The site on this target, an LTXXQ motif family protein from Flavobacterium, poses a mixed chemical problem. Its helices and adjoining loops carry acidic, basic and neutral polar side chains, with a glycine and only a few hydrophobic residues among them. A binder has to fit this surface while compensating for the water it strips from polar groups.

Target sequence: MKKILAIFTFMLAFSLSAQAQDKKVSPESKGRQEAVELVDYLKLNSSDLENFSKLFQYKHEMMADPNLSAERKKEVSVIMERKIEGTLEPAQMEKLRANKALLEKLTH

The binder is a 113-residue nanobody (VHH) with this starting sequence: DVQLQASGGGSVQAGGSLRLSCVASQNVSSFDTMGWYRQVPGSQRERVALIWFGSIYYAGSVEGRFTISRDNAKNSIYLQMNNLKPEDSAVYYCRAVGYDFYWGQGTQVTVSS

Computed backbone of the complex, before any changes:
């Protein structure tokens, strides 16, 4: 590869790494990370990955509101568990509840 | 407060078709998830088809044969079931998820070989 392409590729990789760091703190990135964990744990499919990414992104957007009270955060957590349960099979939800650390992470 | 009325079940021969309907008592756009589960005796309910966040899920066993759709004007969702097999025999339940989650009444589907 030409020197300019190598430098541009490194700058793009560095920019992608910076974007990856920014995405990891963004609601979208946090939501996708959590969806990957859930999909891997329950052996879900790619449609579930996309849909849970949107659900967990929404949670993080709500939780990022500086005006959200502690009481309202608890309400969001309850709603999140209900939405997860409502879209899973009962056996999948039972398996998720057995992983209390993961369930806590996905609902907070 | 929320009622889901499921209908369209029945008996058909293998290879046949049925169309299930589910009518909600309130605007279906108020639910971020709606769809169909099914249950055979002795098993837990399994996901068949869901519409959620504008995307569609199908169970692998029904993909290509079943089609879920939503009609907001009629407050309804549908499950078109084609090329039915004996293993599709089950009670089918409509599901809605918004602030809380709701089940419709079951409708029996029986597929004879």

All structures and effects described here are predictions from a structural model, plausible but not verified by experiment. Numbering runs sequentially along each chain and follows no antibody scheme. Residues belong to the binder unless marked as the target's. Each candidate is made from the running best and compared with it, and mutations are carried forward only where stated.

## Candidate 1: position 57

Tyr57 to Gln, in CDR2, is a predicted loss for binding. Tyr57 rests against target Asn45, whereas the glutamine variant cannot be placed reliably on the target. The starting design may depend on that ring contact.

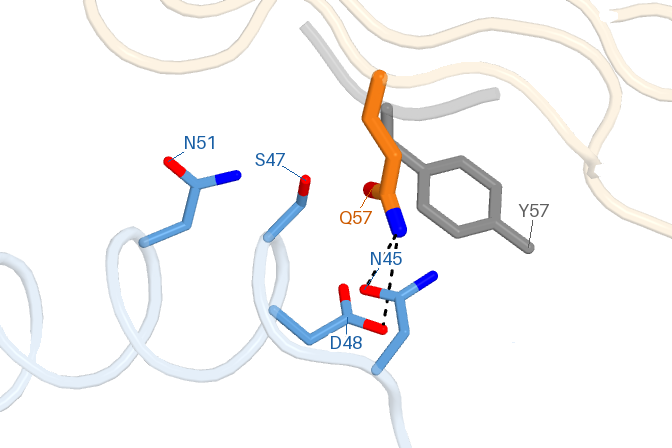
Tyr57 to Gln near target Asn45, Ser47, Asp48 and Asn51, with the old side chain gray, the new one orange and target residues blue. Here and below, any dashes link polar atoms that lie close in one sampled model; some don't hold up in repeat predictions, and the text doesn't count them.

## Candidate 2: positions 32 and 99

Following Asp32 to Asn in CDR1 and Tyr99 to Arg in CDR3, predicted affinity decreases sharply. Asp32 forms a salt bridge with target Lys83 and Tyr99 lies against target Ile79, but the variant has no dependable bound structure. Both mutations make the binder more positive near a basic patch, so either could be responsible.

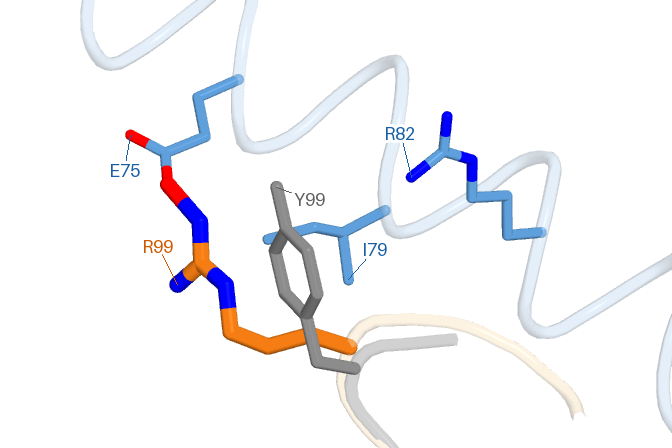
Tyr99 to Arg, with target Glu75, Ile79 and Arg82.

## Candidate 3: position 101

With Phe101 to Leu applied in CDR3, modelled binding is greatly enhanced. The phenyl ring covers target Arg82, Glu85 and Gly86, and leucine keeps the first two. A smaller hydrophobic group may fit better against the aliphatic stems of these charged residues.

Elsewhere, Tyr37 meets target Glu89, Leu50 meets target Thr87 and Ser55 hydrogen-bonds to target Lys54. Ile56 and Arg95 give up hydrogen bonds, and Tyr57 leaves target Asn45. This candidate becomes the running best.

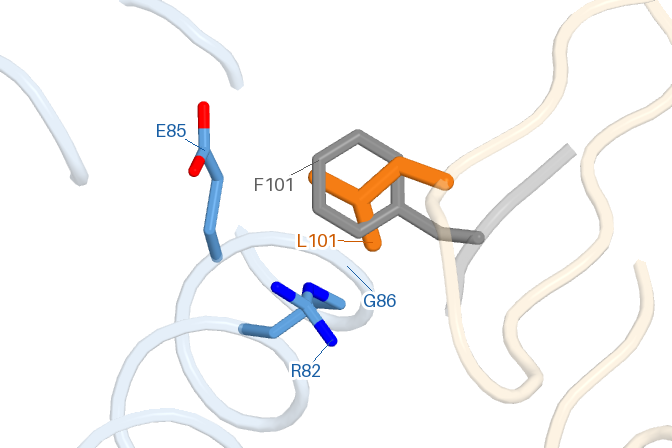
Phe101 to Leu, with target Arg82, Glu85 and Gly86.

## Candidate 4: position 52

Our model suggests that Trp52 to Phe, in CDR2, hinders recognition of the target. The indole spans target Asn51, Phe52, Leu55 and Thr87, while the smaller ring reaches only the first. Tyr37 and Arg47 also lose their packing against target Leu88. In this background, new contacts from Tyr57 and Arg95 apparently do not compensate.

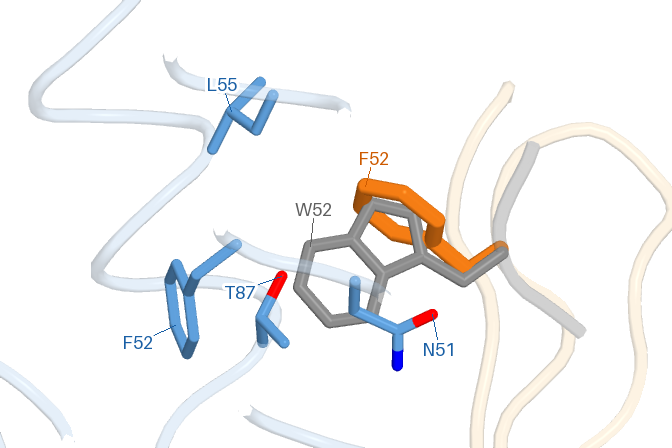
Binder Trp52 to Phe, with target Asn51, Phe52, Leu55 and Thr87.

## Candidate 5: positions 97 and 100

After Val97 to Thr and Asp100 to Leu, both in CDR3, computed affinity is much reduced. Threonine keeps valine's contact with target Gly86 and adds target Arg82, which position 100 only grazes before and after. Tyr37 loses its hydrogen bond to the backbone of target Gly86. Removing an acid near an arginine may also cost, but the two mutations cannot be separated.

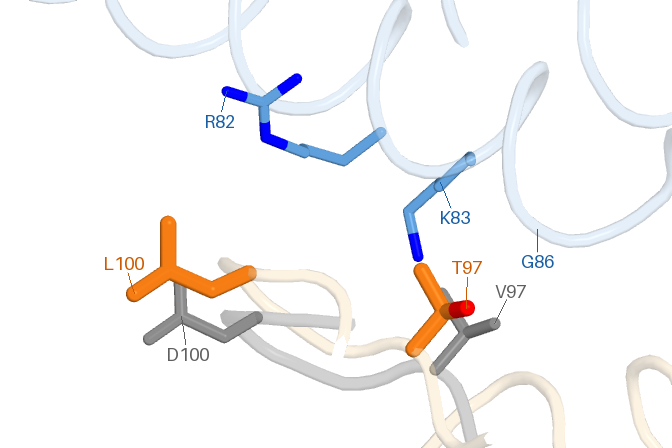
Val97 to Thr and Asp100 to Leu, with target Arg82, Lys83 and Gly86.

## Candidate 6: position 32

If Asp32 is mutated to His, the binder is expected to bind far worse. No reliable complex emerges. A mostly neutral histidine cannot reproduce the salt bridge to target Lys83, which suggests that this charge pair is an anchor.

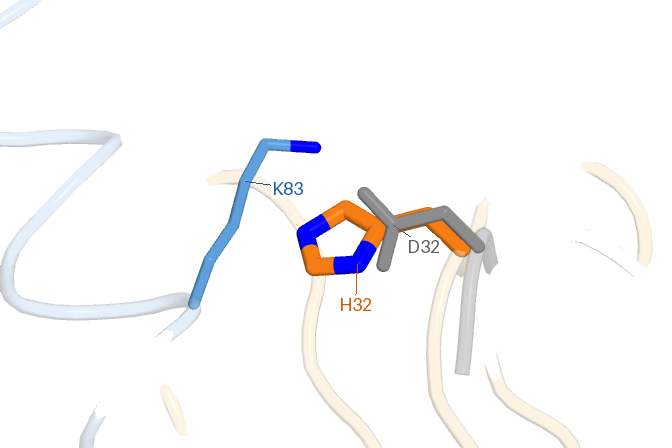
Asp32 to His, with target Lys83.

## Candidate 7: position 101

Leu101 to Glu is a large predicted loss for binding. Leucine sits against target Arg82 and Glu85, and the glutamate variant finds no settled position. A carboxylate could pair with the arginine, but desolvation and repulsion from the neighbouring acid probably outweigh that.

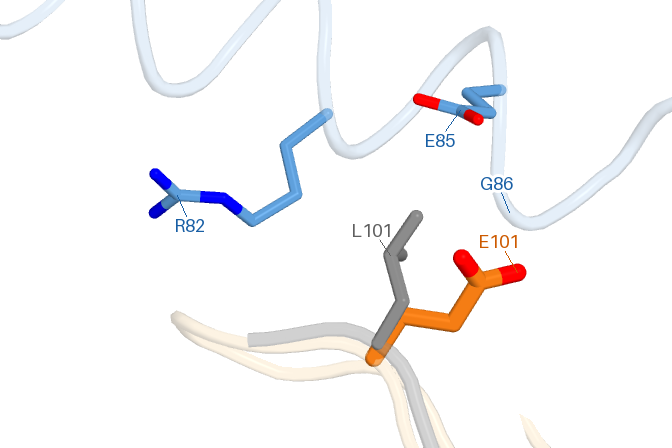
Leu101 to Glu, laid onto the earlier design's pose, with target Arg82, Glu85 and Gly86.

## Candidate 8: position 98

Following Gly98 to Asp in CDR3, predicted affinity is maintained. Neither residue makes a lasting contact with the target. Arg95 gains a hydrogen bond to the backbone of target Glu85 and Tyr99 reaches target Ile79, with no net benefit, so glycine stays.

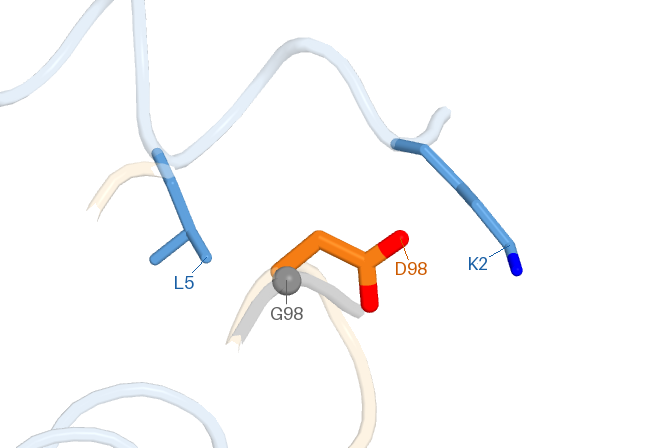
Gly98 to Asp, with the old binder laid onto the new pose and target Lys2 and Leu5 drawn.

## Candidate 9: position 98

With Gly98 to Ala applied, modelled binding is about the same. Alanine also fails to engage the target consistently, though Tyr99 again reaches target Ile79. The loop seems to have room for a small side chain without profiting from one.

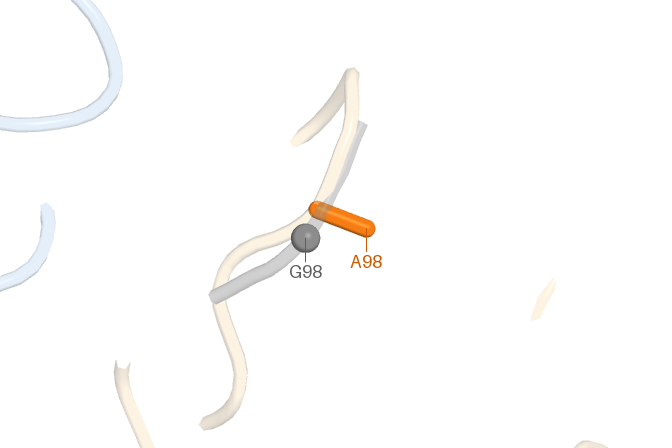
Gly98 to Ala, with no target residue close enough to draw.

## Candidate 10: positions 99 and 101

Our model suggests that Tyr99 to Leu together with Leu101 to Phe strongly hinders recognition. In the running best, the Tyr99 backbone hydrogen-bonds to target Arg82, and Leu101 contacts target Arg82 and Glu85. The variant's placement is uncertain. Undoing candidate 3 plausibly contributes, while the share of Leu99 is unknown.

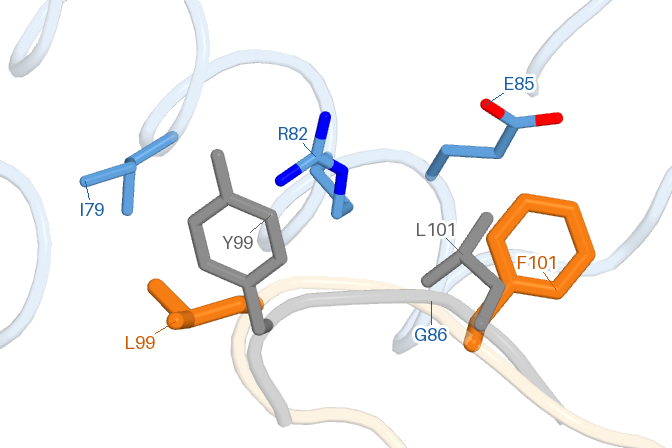
Leu101 to Phe and Tyr99 to Leu, laid onto the earlier design's pose, with target Ile79, Arg82, Glu85 and Gly86.

## Candidate 11: position 50

After Leu50 to Ile in CDR2, computed affinity is essentially unchanged. Both isomers lean on target Thr87, so the branching seems unimportant. Arg95 gains hydrogen bonds to the backbone of target Glu85 and Leu88, while Tyr37 loses touch with target Glu89. Leucine stays.

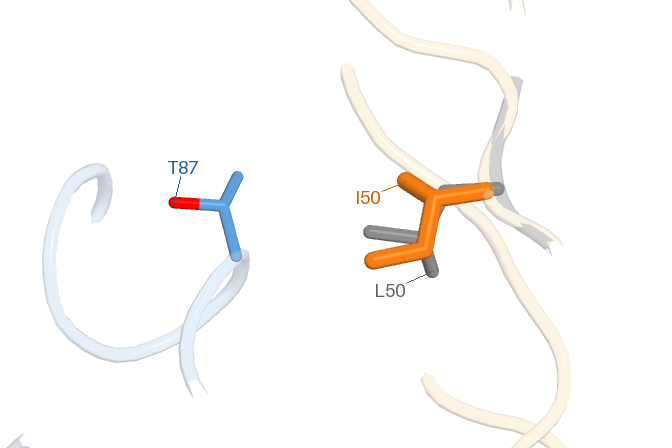
Leu50 to Ile, with target Thr87.

## Candidate 12: position 95

If Arg95 in CDR3 is mutated to Leu, the binder is expected to bind far worse. Arginine only brushes target Glu85 and Gly86 here, and leucine sits against that glycine, so the local contacts do not explain the drop. Wider shifts may matter, as Thr33 loses target Thr87 and Tyr37 loses packing against target Leu88 and Glu89.

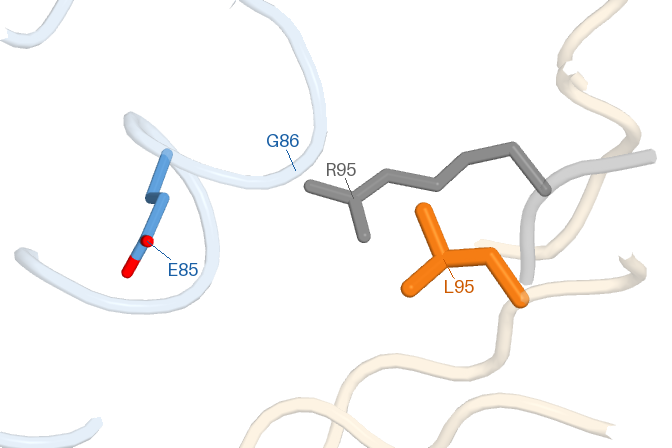
Arg95 to Leu, with target Glu85 and Gly86.

## Candidate 13: position 99

Tyr99 to Asn is predicted to be binding-neutral. The hydrogen bond to target Arg82 comes from the binder's backbone and survives, which probably explains the tolerance. Val97 and Gly98 pick up contacts with target Lys83, but the mutation is not kept.

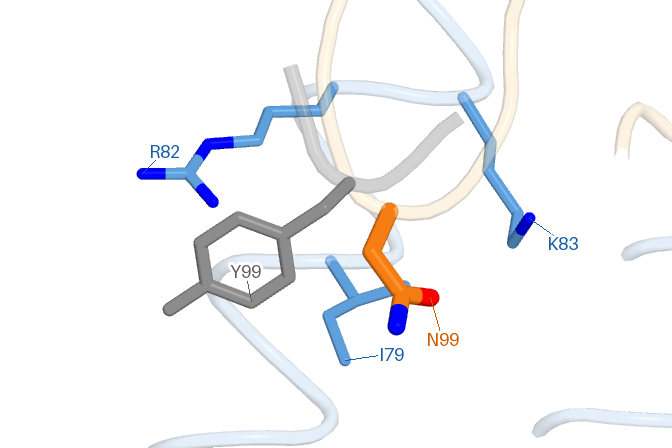
Tyr99 to Asn, with target Ile79, Arg82 and Lys83.

## Candidate 14: positions 33 and 57

Following Thr33 to Ile in CDR1 and Tyr57 to Gln, predicted affinity increases. Isoleucine keeps threonine's contact with target Thr87 and extends to target Lys83. Where Tyr57 lies against target Asp48, glutamine hydrogen-bonds to target Asp48 and Asn51 and touches target Ser47.

Gln57 alone is unfavorable in the starting design, so its value may depend on Ile33 or Leu101, or the gain may come from Ile33. Both mutations enter the running best.

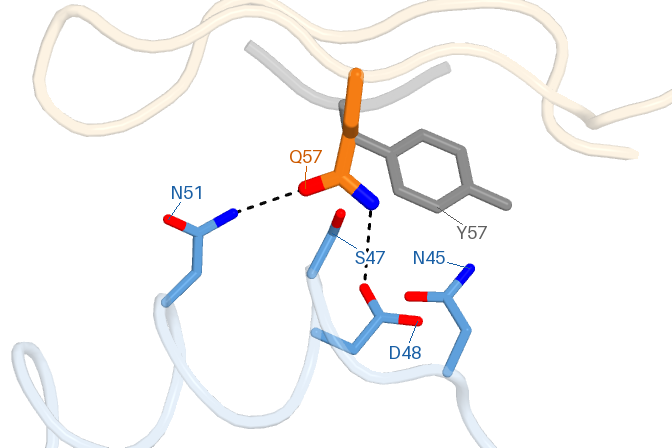
Tyr57 to Gln, with target Asn45, Ser47, Asp48 and Asn51.

## Candidate 15: positions 32 and 57

With Asp32 to Trp and Gln57 to Tyr applied, modelled binding is reduced. Tryptophan trades the salt bridge for packing against target Ile79 and Lys83. Tyrosine loses glutamine's hydrogen bonds and merely skims target Asn45, Ser47 and Asp48. Both mutations replace polar pairing with aromatic bulk, and either may account for the loss.

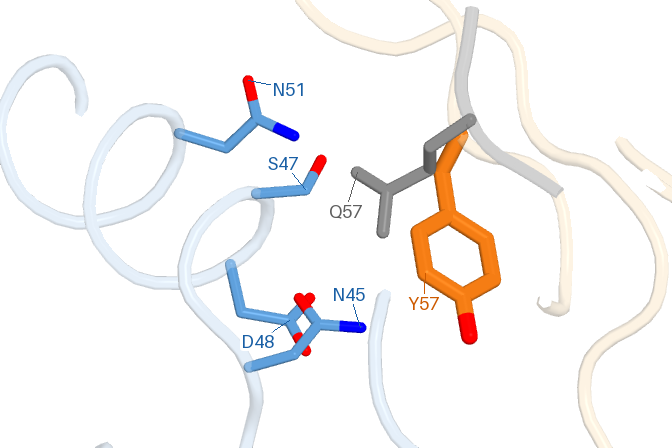
Gln57 to Tyr, with target Asn45, Ser47, Asp48 and Asn51.

## Candidate 16: position 95

Our model suggests that Arg95 to Asp severely hinders recognition. Arginine lies loosely over target Glu85, Gly86 and Leu88, and the aspartate variant yields no trustworthy complex. The target's glutamate and backbone carbonyls likely repel a negative charge here.

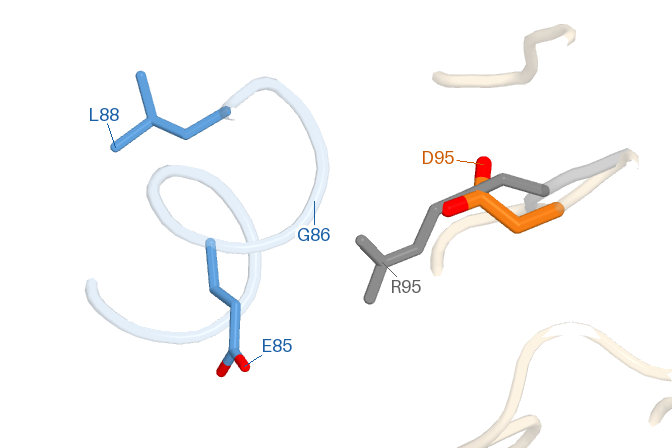
Arg95 to Asp, laid onto the earlier design's pose, with target Glu85, Gly86 and Leu88.

## Candidate 17: position 52

After Trp52 to Phe, computed affinity is much improved. The smaller ring keeps target Asn51 and Thr87 and releases target Phe52 and Leu55. Binder Phe53 now meets target Lys83, Gln57 hydrogen-bonds to target Asn45, and Arg95 bonds to the backbone of target Leu88, although Ile33 and Tyr37 lose some contacts.

The same mutation is unfavorable in candidate 4, which lacks Ile33 and Gln57. One or both may let the interface settle around the smaller ring. This candidate becomes the running best.

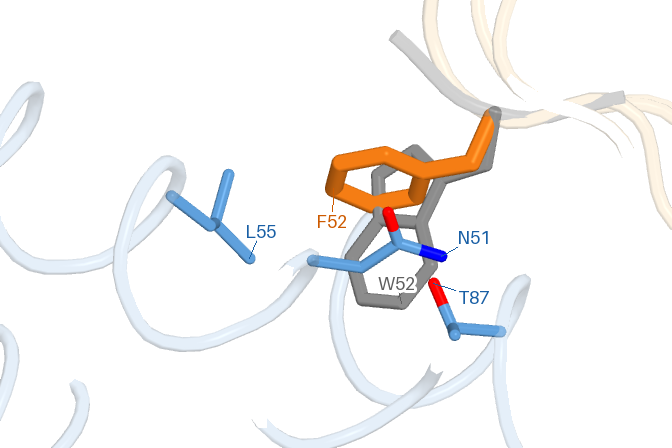
Trp52 to Phe, with the old binder laid onto the new pose beside target Asn51, Leu55 and Thr87.

## Candidate 18: position 95

If Arg95 is mutated to Tyr, the binder is expected to bind far worse. Arginine now hydrogen-bonds to the backbone of target Glu85, Gly86 and Leu88, whereas tyrosine bonds only to the glycine. Tyr37 and Arg47 also lose packing against target Glu89. A hydroxyl probably cannot replace a charged group with several donors.

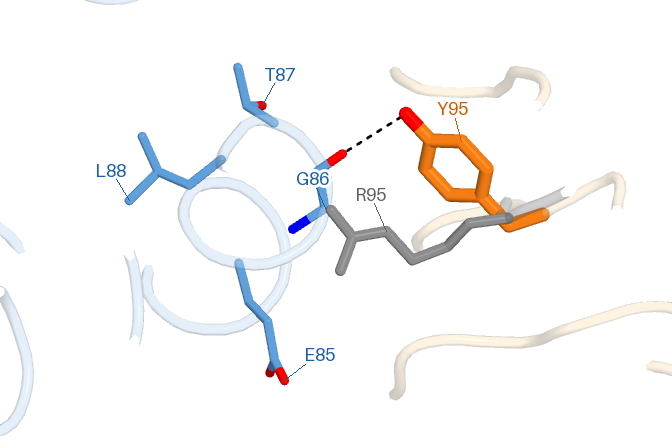
Arg95 to Tyr, with target Glu85, Gly86, Thr87 and Leu88.

## The resulting design

The overall best is candidate 17, which carries Thr33 to Ile, Trp52 to Phe, Tyr57 to Gln and Phe101 to Leu. It is predicted to bind far better than the starting design, with a confidently modelled interface.

Final sequence: DVQLQASGGGSVQAGGSLRLSCVASQNVSSFDIMGWYRQVPGSQRERVALIFFGSIQYAGSVEGRFTISRDNAKNSIYLQMNNLKPEDSAVYYCRAVGYDLYWGQGTQVTVSS

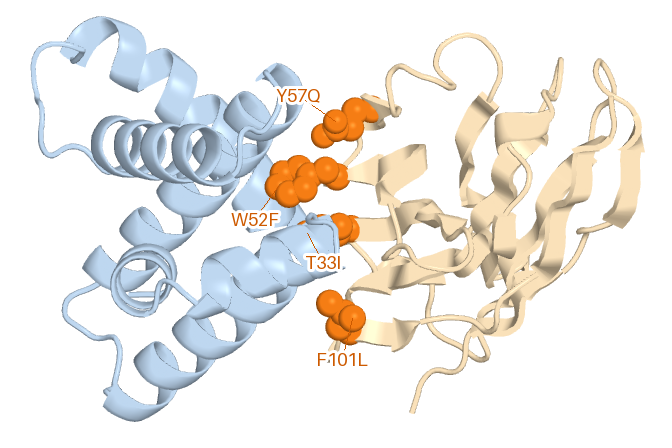
The final complex, with the target pale blue, the binder pale orange and side chains that differ from the start as orange spheres.

## What this target wants

The predictions favor an acid at position 32 to pair with target Lys83, and arginine at 95 facing the backbone around target Gly86. Framework Tyr37 and Arg47 bond to the same stretch of backbone, and Arg47 pairs with target Asp48, though neither is tested by mutation. Asp100 ends up paired with target Arg82.

Around these polar contacts, the model prefers moderate hydrophobic bulk: leucine at 101, leucine or isoleucine at 50, and phenylalanine at 52 once Ile33 and the hydrogen-bonding Gln57 are present. Position 98 tolerates alanine or aspartate, and 99 tolerates asparagine. The predictions argue against replacing Asp32 or Arg95, putting glutamate or phenylalanine at 101, and assuming that a mutation behaves alike in different backgrounds.